# Designing a nanobody against flagellar protein FliS

The target was flagellar protein FliS from the Bacteroidota/Chlorobiota group, possibly a single domain of it.

Target sequence: MYALRQQSADSDVAVMPSPVQTAATNRYRKEDSINLTPVQVIGRLYDVAILAIKKDDQDLARRAINELISALNFEYQEVSLGLFRLYDYCKTCLREGKKDEALNVLTELRGAWAEAFKL

Starting nanobody, numbered sequentially along the chain: QVQLVESGGGLVQAGGSLRLSCAASGFTFSDALMRWYRQAPGKEREWVAAIIIEVGKTYYADSVKGRFTISRDNAKNTVYLQMNSLKPEDTAVYYCNVNLSRGRYSSEDYWGQGTQVTVSA

This is the structural model for those sequences.
């Protein structure tokens, strides 16, 4: 949570890195009939992860979290490292059967994301 | 028990190459963010490179971009640092690092013993 608050305070644009637009975000736009911004894609990834955890779909949850990890841009190292640590913590929680803790973290991140970018 | 064991250091002439290895155990390697640091005598330890193991995404300090390459071998739980076009200022003890999350707001850094790289003029 600290890393996302720091990112929102220091640079809102940093959460939508231009290098991510080239391959991964273009793929997500092609998969939807509506053109989604990179910010909206990240919001959907949170939603997919949260729903997957609620349905005990560990494979989908881990895949969605790994997509969030792959979207990180370490040119903003302190913020991206903080987010990586939270995503990694969520995967550890899932591995240890602590699905409520993983849900809490992802729900807080989703909420902070929506607030920061008016989703 | 987390263990990181560096190897592959040595003495090399300027312009030469070395490949460092970091064998890792005691944690879920595929989920890790693995990093290389270095420390020259009398200086602060500085970050060199990083790799997110699962996705293979890599990052470099400006001073080594284009000369150093970080990579991994998931089957061997090993991270590598290929160092090309070495300069005397690359002389340092090189350390492998992993940072592991221990709670929502807590994490721990783990370090290897280091391997000496010496670049002669």
């Amino acid at each position: 949570m600290y890393a996302l608050r720091q990112q929102s305070a220091d640079s809102d644009v940093a959460v939508m890195p231009s290098p991510v637009q080239t391959a991964a975000t273009n793929r997500y736009r092609k998969e939807d009939s509506i053109n989604l911004t990179p910010v909206q894609v990240i919001g959907r990834l949170y939603d997919v992860a949260i729903l997957a955890i609620k349905k005990d779909d560990q494979d989908l949850a881990r895949r969605a979290i790994n997509e969030l990890i792959s979207a990180l841009n370490f040119e903003y190292q302190e913020v991206s490292l903080g987010l990586f640590r939270l995503y990694d913590y969520c995967k550890t929680c899932l591995r240890e059967g602590k699905k409520d803790e993983a849900l809490n973290v992802l729900t807080e991140l989703r909420g902070a994301w929506a607030e920061a970018f008016k989703l | 028990q987390v263990q990181l064991v560096e190897s592959g250091g040595g003495l090399v002439q300027a312009g030469g190459s070395l490949r460092l290895s970091c064998a890792a155990s005691g944690f879920t390697f595929s989920d890790a963010l693995m990093r290389w640091y270095r420390q020259a005598p009398g200086k602060e330890r500085e970050w060199v490179a990083a790799i997110i193991i699962e996705v293979g995404k890599t990052y470099y300090a400006d001073s080594v971009k284009g000369r150093f390459t970080i990579s991994r071998d998931n089957a061997k739980n090993t991270v590598y640092l290929q160092m090309n076009s070495l300069k005397p200022e690359d002389t340092a003890v090189y350390y492998c690092n992993v940072n592991l999350s221990r709670g929502r707001y807590s994490s721990e850094d783990y370090w290897g013993q280091g391997t000496q790289v010496t670049v002669s003029a």

All structures were computed rather than measured, as was every verdict on whether a change strengthened, weakened or maintained binding.

## Step 1: L33V

L33V was predicted to impair binding. The binder's Leu33, in CDR1, had rested against target Phe84, and the shorter valine touched both Phe84 and Phe74. Elsewhere, binder Arg35 and Lys65 gained polar contacts with target Gln77 and Glu75, while binder Thr28 left target Arg95. These contacts did not explain the setback. The starting design remained the template, the best design so far, on which each step was built.

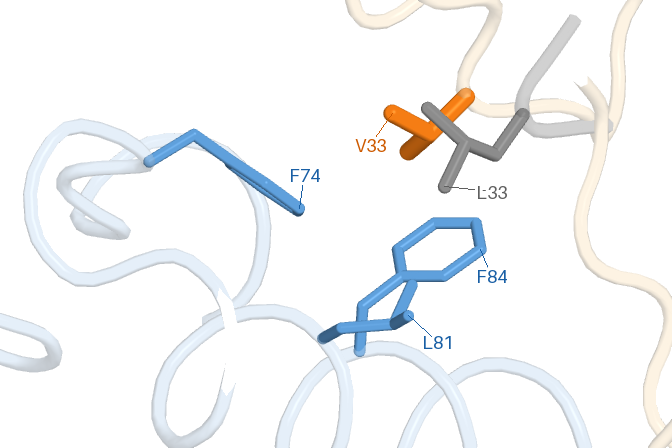
L33V beside target Phe74, Leu81 and Phe84, with the old side chain in gray, the new one in orange and target residues in blue. In every panel, a dashed line is a polar contact in that particular model; the text follows the consensus of the predictions, so the two can differ.

## Step 2: N99L

With N99L, predicted affinity was essentially unchanged. In CDR3, Asn99 had hydrogen-bonded to target Arg85, whereas leucine simply lay against it, joined by binder Ser107. Arginine offers a greasy stem as well as a charged tip, so nonpolar contact may have compensated for the lost bond. The change was not kept.

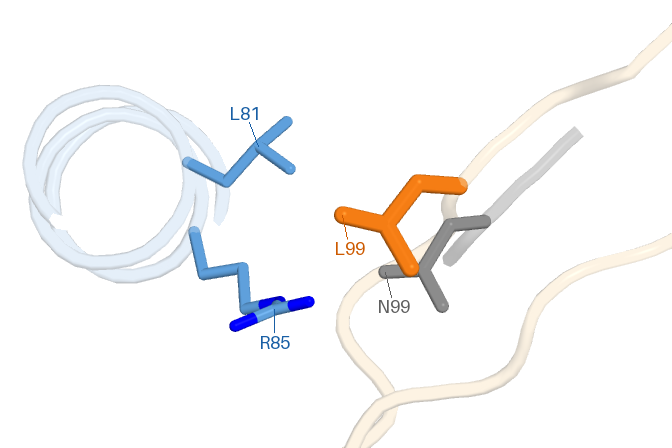
N99L with target Leu81 and Arg85.

## Step 3: V55T/K57A/R104I

The V55T/K57A/R104I design was predicted to bind worse. In CDR2, Val55 had touched target Ser70, but threonine only grazed Asn66. Lys57 had hydrogen-bonded to the target backbone at Ser70 and Leu72, and alanine found no lasting partner. In CDR3, Arg104 had lain across target Tyr89 and Val105 and formed salt bridges with Glu101 and Glu108; isoleucine retained only Tyr89. Any of these losses could have contributed, and the template stood.

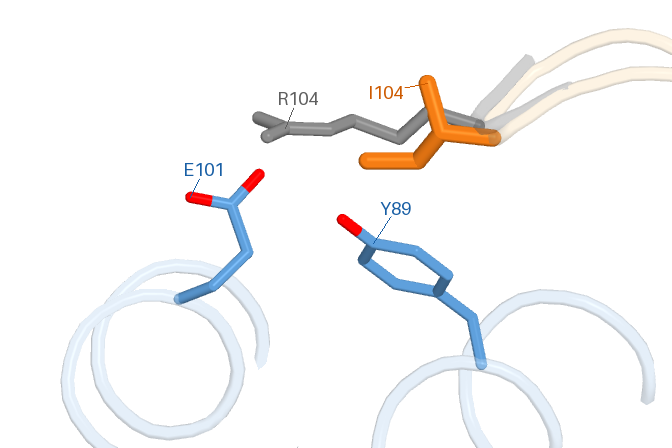
R104I near target Tyr89 and Glu101, with the old binder superimposed on the new pose.

## Step 4: Y59R

Y59R made little difference to predicted binding. Tyr59 of CDR2 had leaned on target Phe74. Arginine preserved that contact and also reached target Gln77, forming a hydrogen bond. Its long side chain could apparently stand in for the ring, but without a net benefit, so tyrosine stayed.

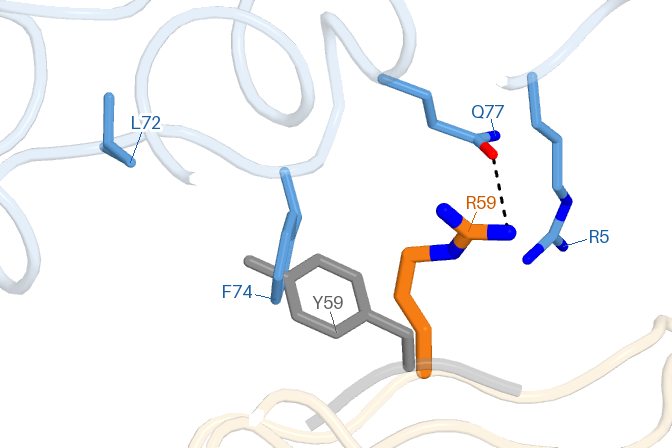
Y59R among target Arg5, Leu72, Phe74 and Gln77.

## Step 5: T28Q

Predicted affinity held steady with T28Q. Threonine and glutamine at this CDR1 position both touched target Arg95, and nothing else shifted. The longer polar side chain seemed to have nothing more to offer there, and it was not adopted.

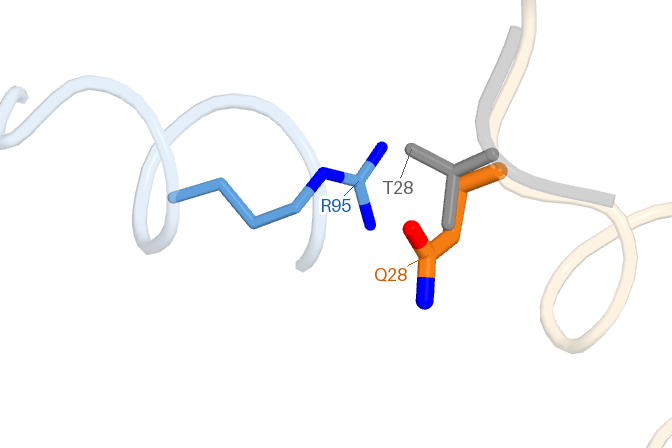
T28Q next to target Arg95.

## Step 6: L33V/K57R/Y105D

By the model, L33V/K57R/Y105D was less likely to bind. Val33 again touched target Phe74 as well as Phe84. Arg57 lost the lysine's hydrogen bonds to the target backbone and merely brushed Ala24 and Ser70. Position 105 in CDR3 was marginal to the interface as either tyrosine or aspartate. Binder Glu54 replaced Asp31 as the partner of target Lys91, and binder Asp62 came near the like-charged target Glu75. Since L33V alone had already lowered predicted affinity, the other changes could not be judged separately. None was kept.

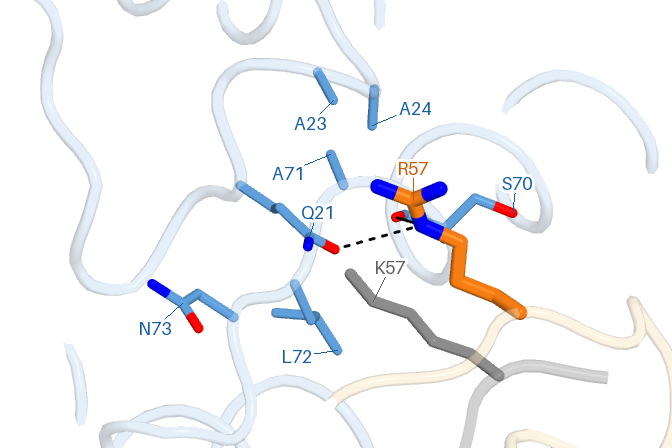
K57R with target Ala24, Ser70, Leu72, Asn73 and their neighbors.

## Step 7: T28Q/R104T/S107Q

Predicted affinity fell sharply with T28Q/R104T/S107Q. The model could not place the nanobody reliably, so the new contacts could not be read. T28Q had been harmless alone, and Ser107 in CDR3 had only skimmed target Arg85. Removing Arg104, with its salt bridges to target Glu101 and Glu108, was the likeliest cause, though this step did not isolate it. The template was unchanged.

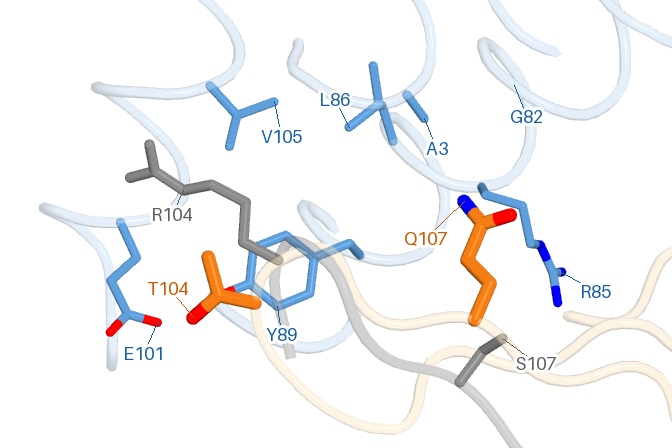
R104T and S107Q, with target residues including Arg85, Tyr89, Glu101 and Val105.

## Step 8: N99Y

N99Y was predicted to improve binding. Asparagine's hydrogen bond to target Arg85 gave way to one between tyrosine and the backbone of target Leu81, while the ring settled against Leu81, Phe84 and Arg85. Nearby, binder Ser101 closed up against target Arg85 and Asp88, and binder Arg35 was no longer near the like-charged Arg85.

Leucine had reached only Arg85 and gained nothing. Tyrosine probably did better because it covered more of this largely hydrophobic patch while still making a hydrogen bond. This design became the template.

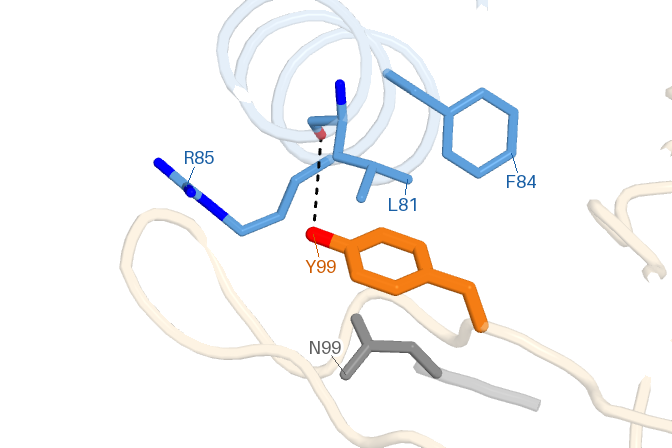
N99Y against target Leu81, Phe84 and Arg85.

## Step 9: R104I

With R104I alone, the nanobody was predicted to bind more weakly. Isoleucine kept the backbone hydrogen bond to target Arg85 and the contacts with Tyr89 and Val105, and even added Leu86. What disappeared were the salt bridges to Glu101 and Glu108. Hydrophobic contact apparently could not replace a positive charge beside these glutamates, and Arg104 was retained.

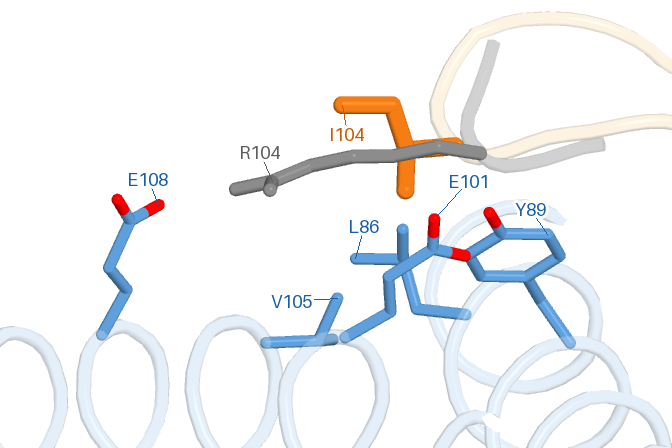
R104I with target Leu86, Tyr89, Val105, Glu101 and Glu108.

## Step 10: I52T

I52T left predicted binding about where it was. Ile52 in CDR2 had spanned target Ile69 and Phe74, while the smaller, more polar threonine touched only Phe74. Framework Trp47 picked up target Glu75. The Ile69 contact therefore seemed dispensable, but with no gain the template kept isoleucine.

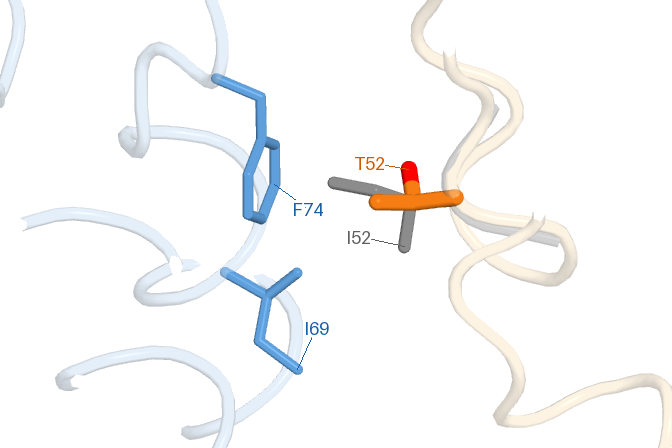
I52T beside target Ile69 and Phe74.

## Step 11: G103A

Predicted affinity fell with G103A. Both glycine and alanine at this CDR3 position made only glancing contact with target Arg85 and Tyr89, and binder Ser101 actually gained a hydrogen bond to target Asp88. The contacts thus gave no explanation. Glycine may have allowed a backbone shape that suited the loop just before Arg104, and it stayed.

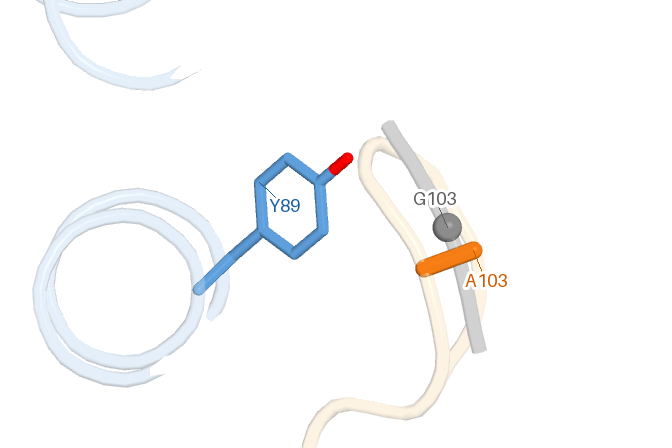
G103A near target Tyr89.

## Step 12: E54L

The E54L design was predicted to bind about as well as the template. Glu54 in CDR2 had hardly reached target Asn66, whereas leucine made proper contact with it. A hydrophobic group probably had little to gain against that polar side chain, and the glutamate was kept.

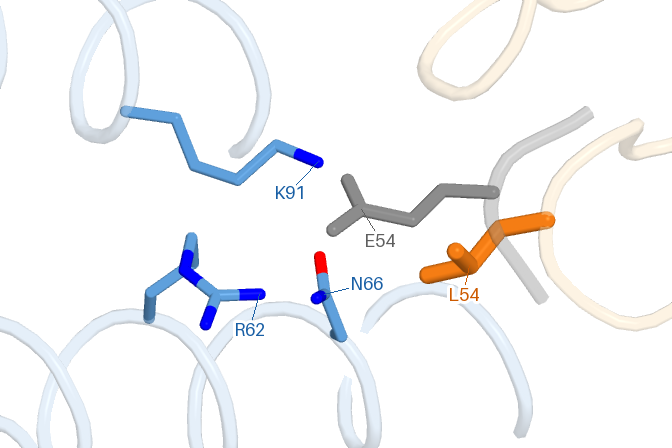
E54L with target Arg62, Asn66 and Lys91.

## Step 13: L33N/K57R/Y99W

L33N/K57R/Y99W was predicted to impair binding severely. No trustworthy complex emerged, so only the old contacts could guide interpretation. Asparagine put a polar amide where Leu33 had met target Phe74 and Phe84. Arginine replaced a lysine bonded to the backbone of target Ser70. Tryptophan was bulkier than Tyr99 and lacked its hydroxyl, the likely donor to the backbone of target Leu81. Each was a plausible liability, and all were discarded.

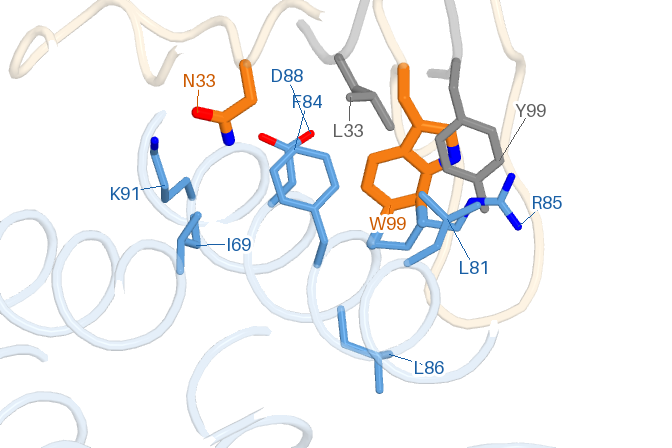
Y99W and L33N, with target residues including Ile69, Leu81, Phe84 and Arg85.

## Step 14: R104T

The nanobody was predicted to bind far worse with R104T. Threonine preserved the backbone hydrogen bond to target Arg85 and touched Leu86 and Tyr89, but lost Val105 along with the salt bridges to Glu101 and Glu108. Isoleucine, which had held on to Val105, had cost less. Arginine therefore seemed to contribute both its charge and its long nonpolar stem, and it remained in the template.

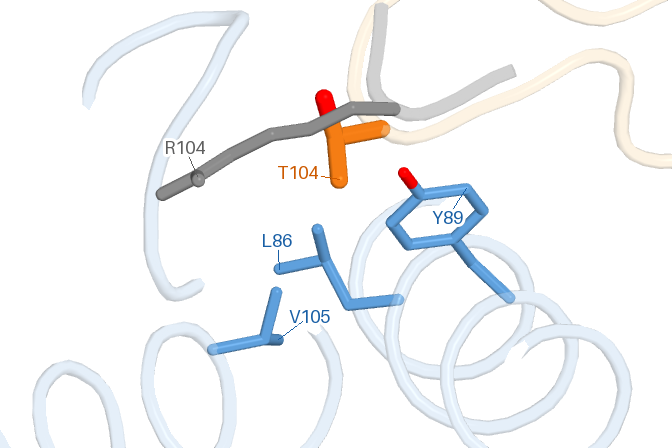
R104T near target Leu86, Tyr89 and Val105, with the old binder superimposed on the new pose.

## Step 15: S101H/R104I/Y105L

S101H/R104I/Y105L made the nanobody much less likely to bind, by the model. Its position on the target was too uncertain to assign contacts. Ser101 had sat against target Arg85 and Asp88, hydrogen-bonded to the Arg85 backbone, while Tyr105 had been peripheral. R104I alone had done less harm, so the other changes probably added to it, perhaps because histidine crowded the serine's site. Nothing was carried forward.

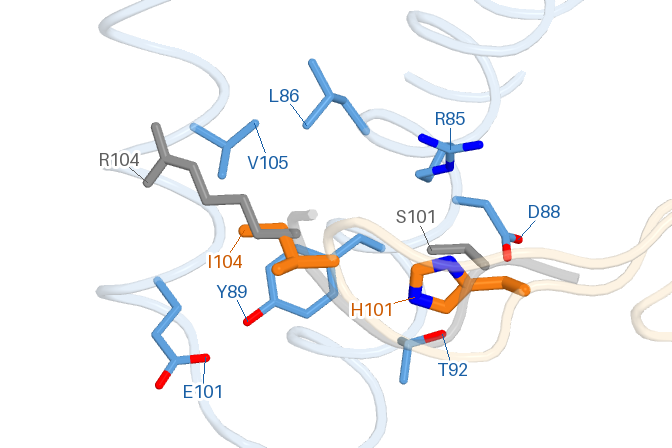
R104I and S101H, with target residues including Arg85, Asp88, Tyr89 and Glu101.

## Step 16: R35L/Y105W/S106I

Predicted affinity rose with R35L/Y105W/S106I. Arg35 in CDR1 had hydrogen-bonded to target Gln77, which leucine scarcely touched; binder Tyr37 took over that bond, and Trp47 gained contact with target Phe74. CDR3 positions 105 and 106 only brushed target Arg85, before and after. Binder Asp31 lost its salt bridges to target Lys91 and Arg95, and Tyr59 its hydrogen bond to the Leu72 backbone.

The contacts offered no clear reason for the gain. Removing a charge near the target's hydrophobic patch may have helped, but no change was tested alone. All three entered the template.

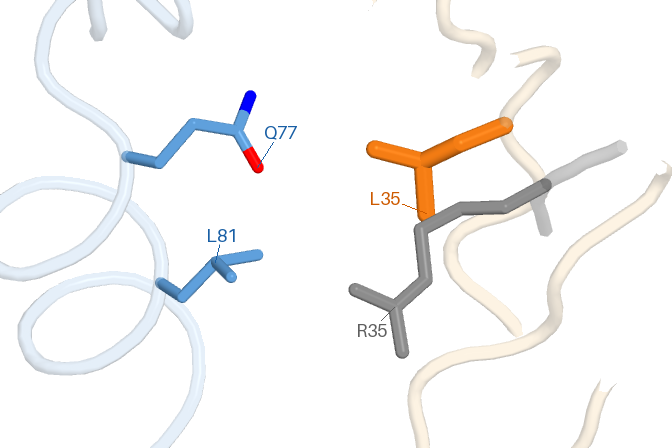
R35L beside target Gln77 and Leu81.

## Step 17: L33V

On this template, L33V was predicted to make the nanobody bind more tightly. Leucine had touched target Phe74 and Phe84, and valine added Leu81. Binder Ala50 now met Phe74, and Tyr59 regained its hydrogen bond to the Leu72 backbone and touched Asn73, although Tyr37 let go of Gln77.

The same change had lowered predicted affinity in step 1. With Tyr99 and Leu35 now present, the smaller side chain may have let the surrounding surface seat more closely, a benefit apparently unavailable in the starting design. Val33 was kept.

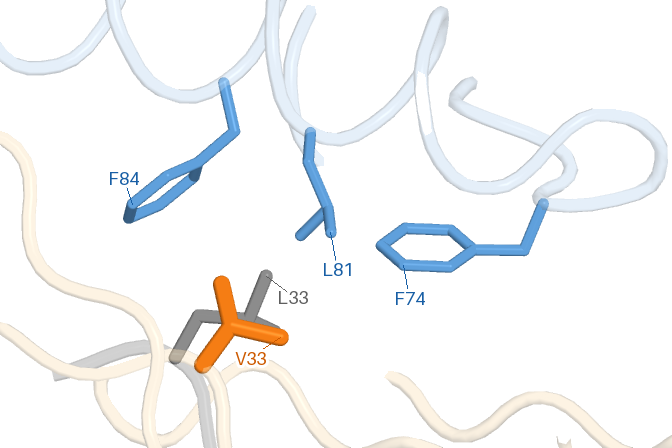
L33V with target Phe74, Leu81 and Phe84.

## What FliS wants from a binder

The best design carried L33V/R35L/N99Y/Y105W/S106I. It was predicted to bind far better than the starting nanobody, and its interface was modelled with confidence.

Final sequence: QVQLVESGGGLVQAGGSLRLSCAASGFTFSDAVMLWYRQAPGKEREWVAAIIIEVGKTYYADSVKGRFTISRDNAKNTVYLQMNSLKPEDTAVYYCNVYLSRGRWISEDYWGQGTQVTVSA

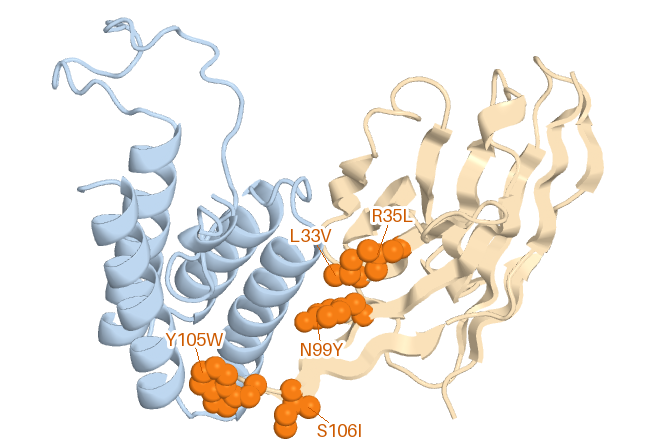
The final complex, with the target in pale blue, the binder in pale orange and the side chains that differ from the start as orange spheres.

The predictions favored covering the target's hydrophobic patch of Phe74, Leu81 and Phe84. Tyrosine at binder position 99 served best, combining ring contact with a hydrogen bond to the Leu81 backbone. Position 33 suited a nonpolar residue, with valine preferred only after other positions had changed. Binder Trp47, Ala50, Ile52 and Tyr59 completed the cover.

They also favored arginine at binder position 104, long enough to cross target Tyr89 and Val105 and charged to pair with Glu101 and Glu108. The best design kept Gly103 beside it, and a small Ser101 hydrogen-bonded to the backbone of target Arg85. Binder Glu54 ended up paired with target Arg62 and Lys91, although leucine had been tolerated there earlier, as had single substitutions at binder positions 28, 52 and 59.

The predictions argued most clearly against a shorter, uncharged residue at position 104 and against alanine at 103. Replacing binder Lys57 or Ser101, or introducing Asn33 or Trp99, fared poorly only in combinations, so those warnings were less certain.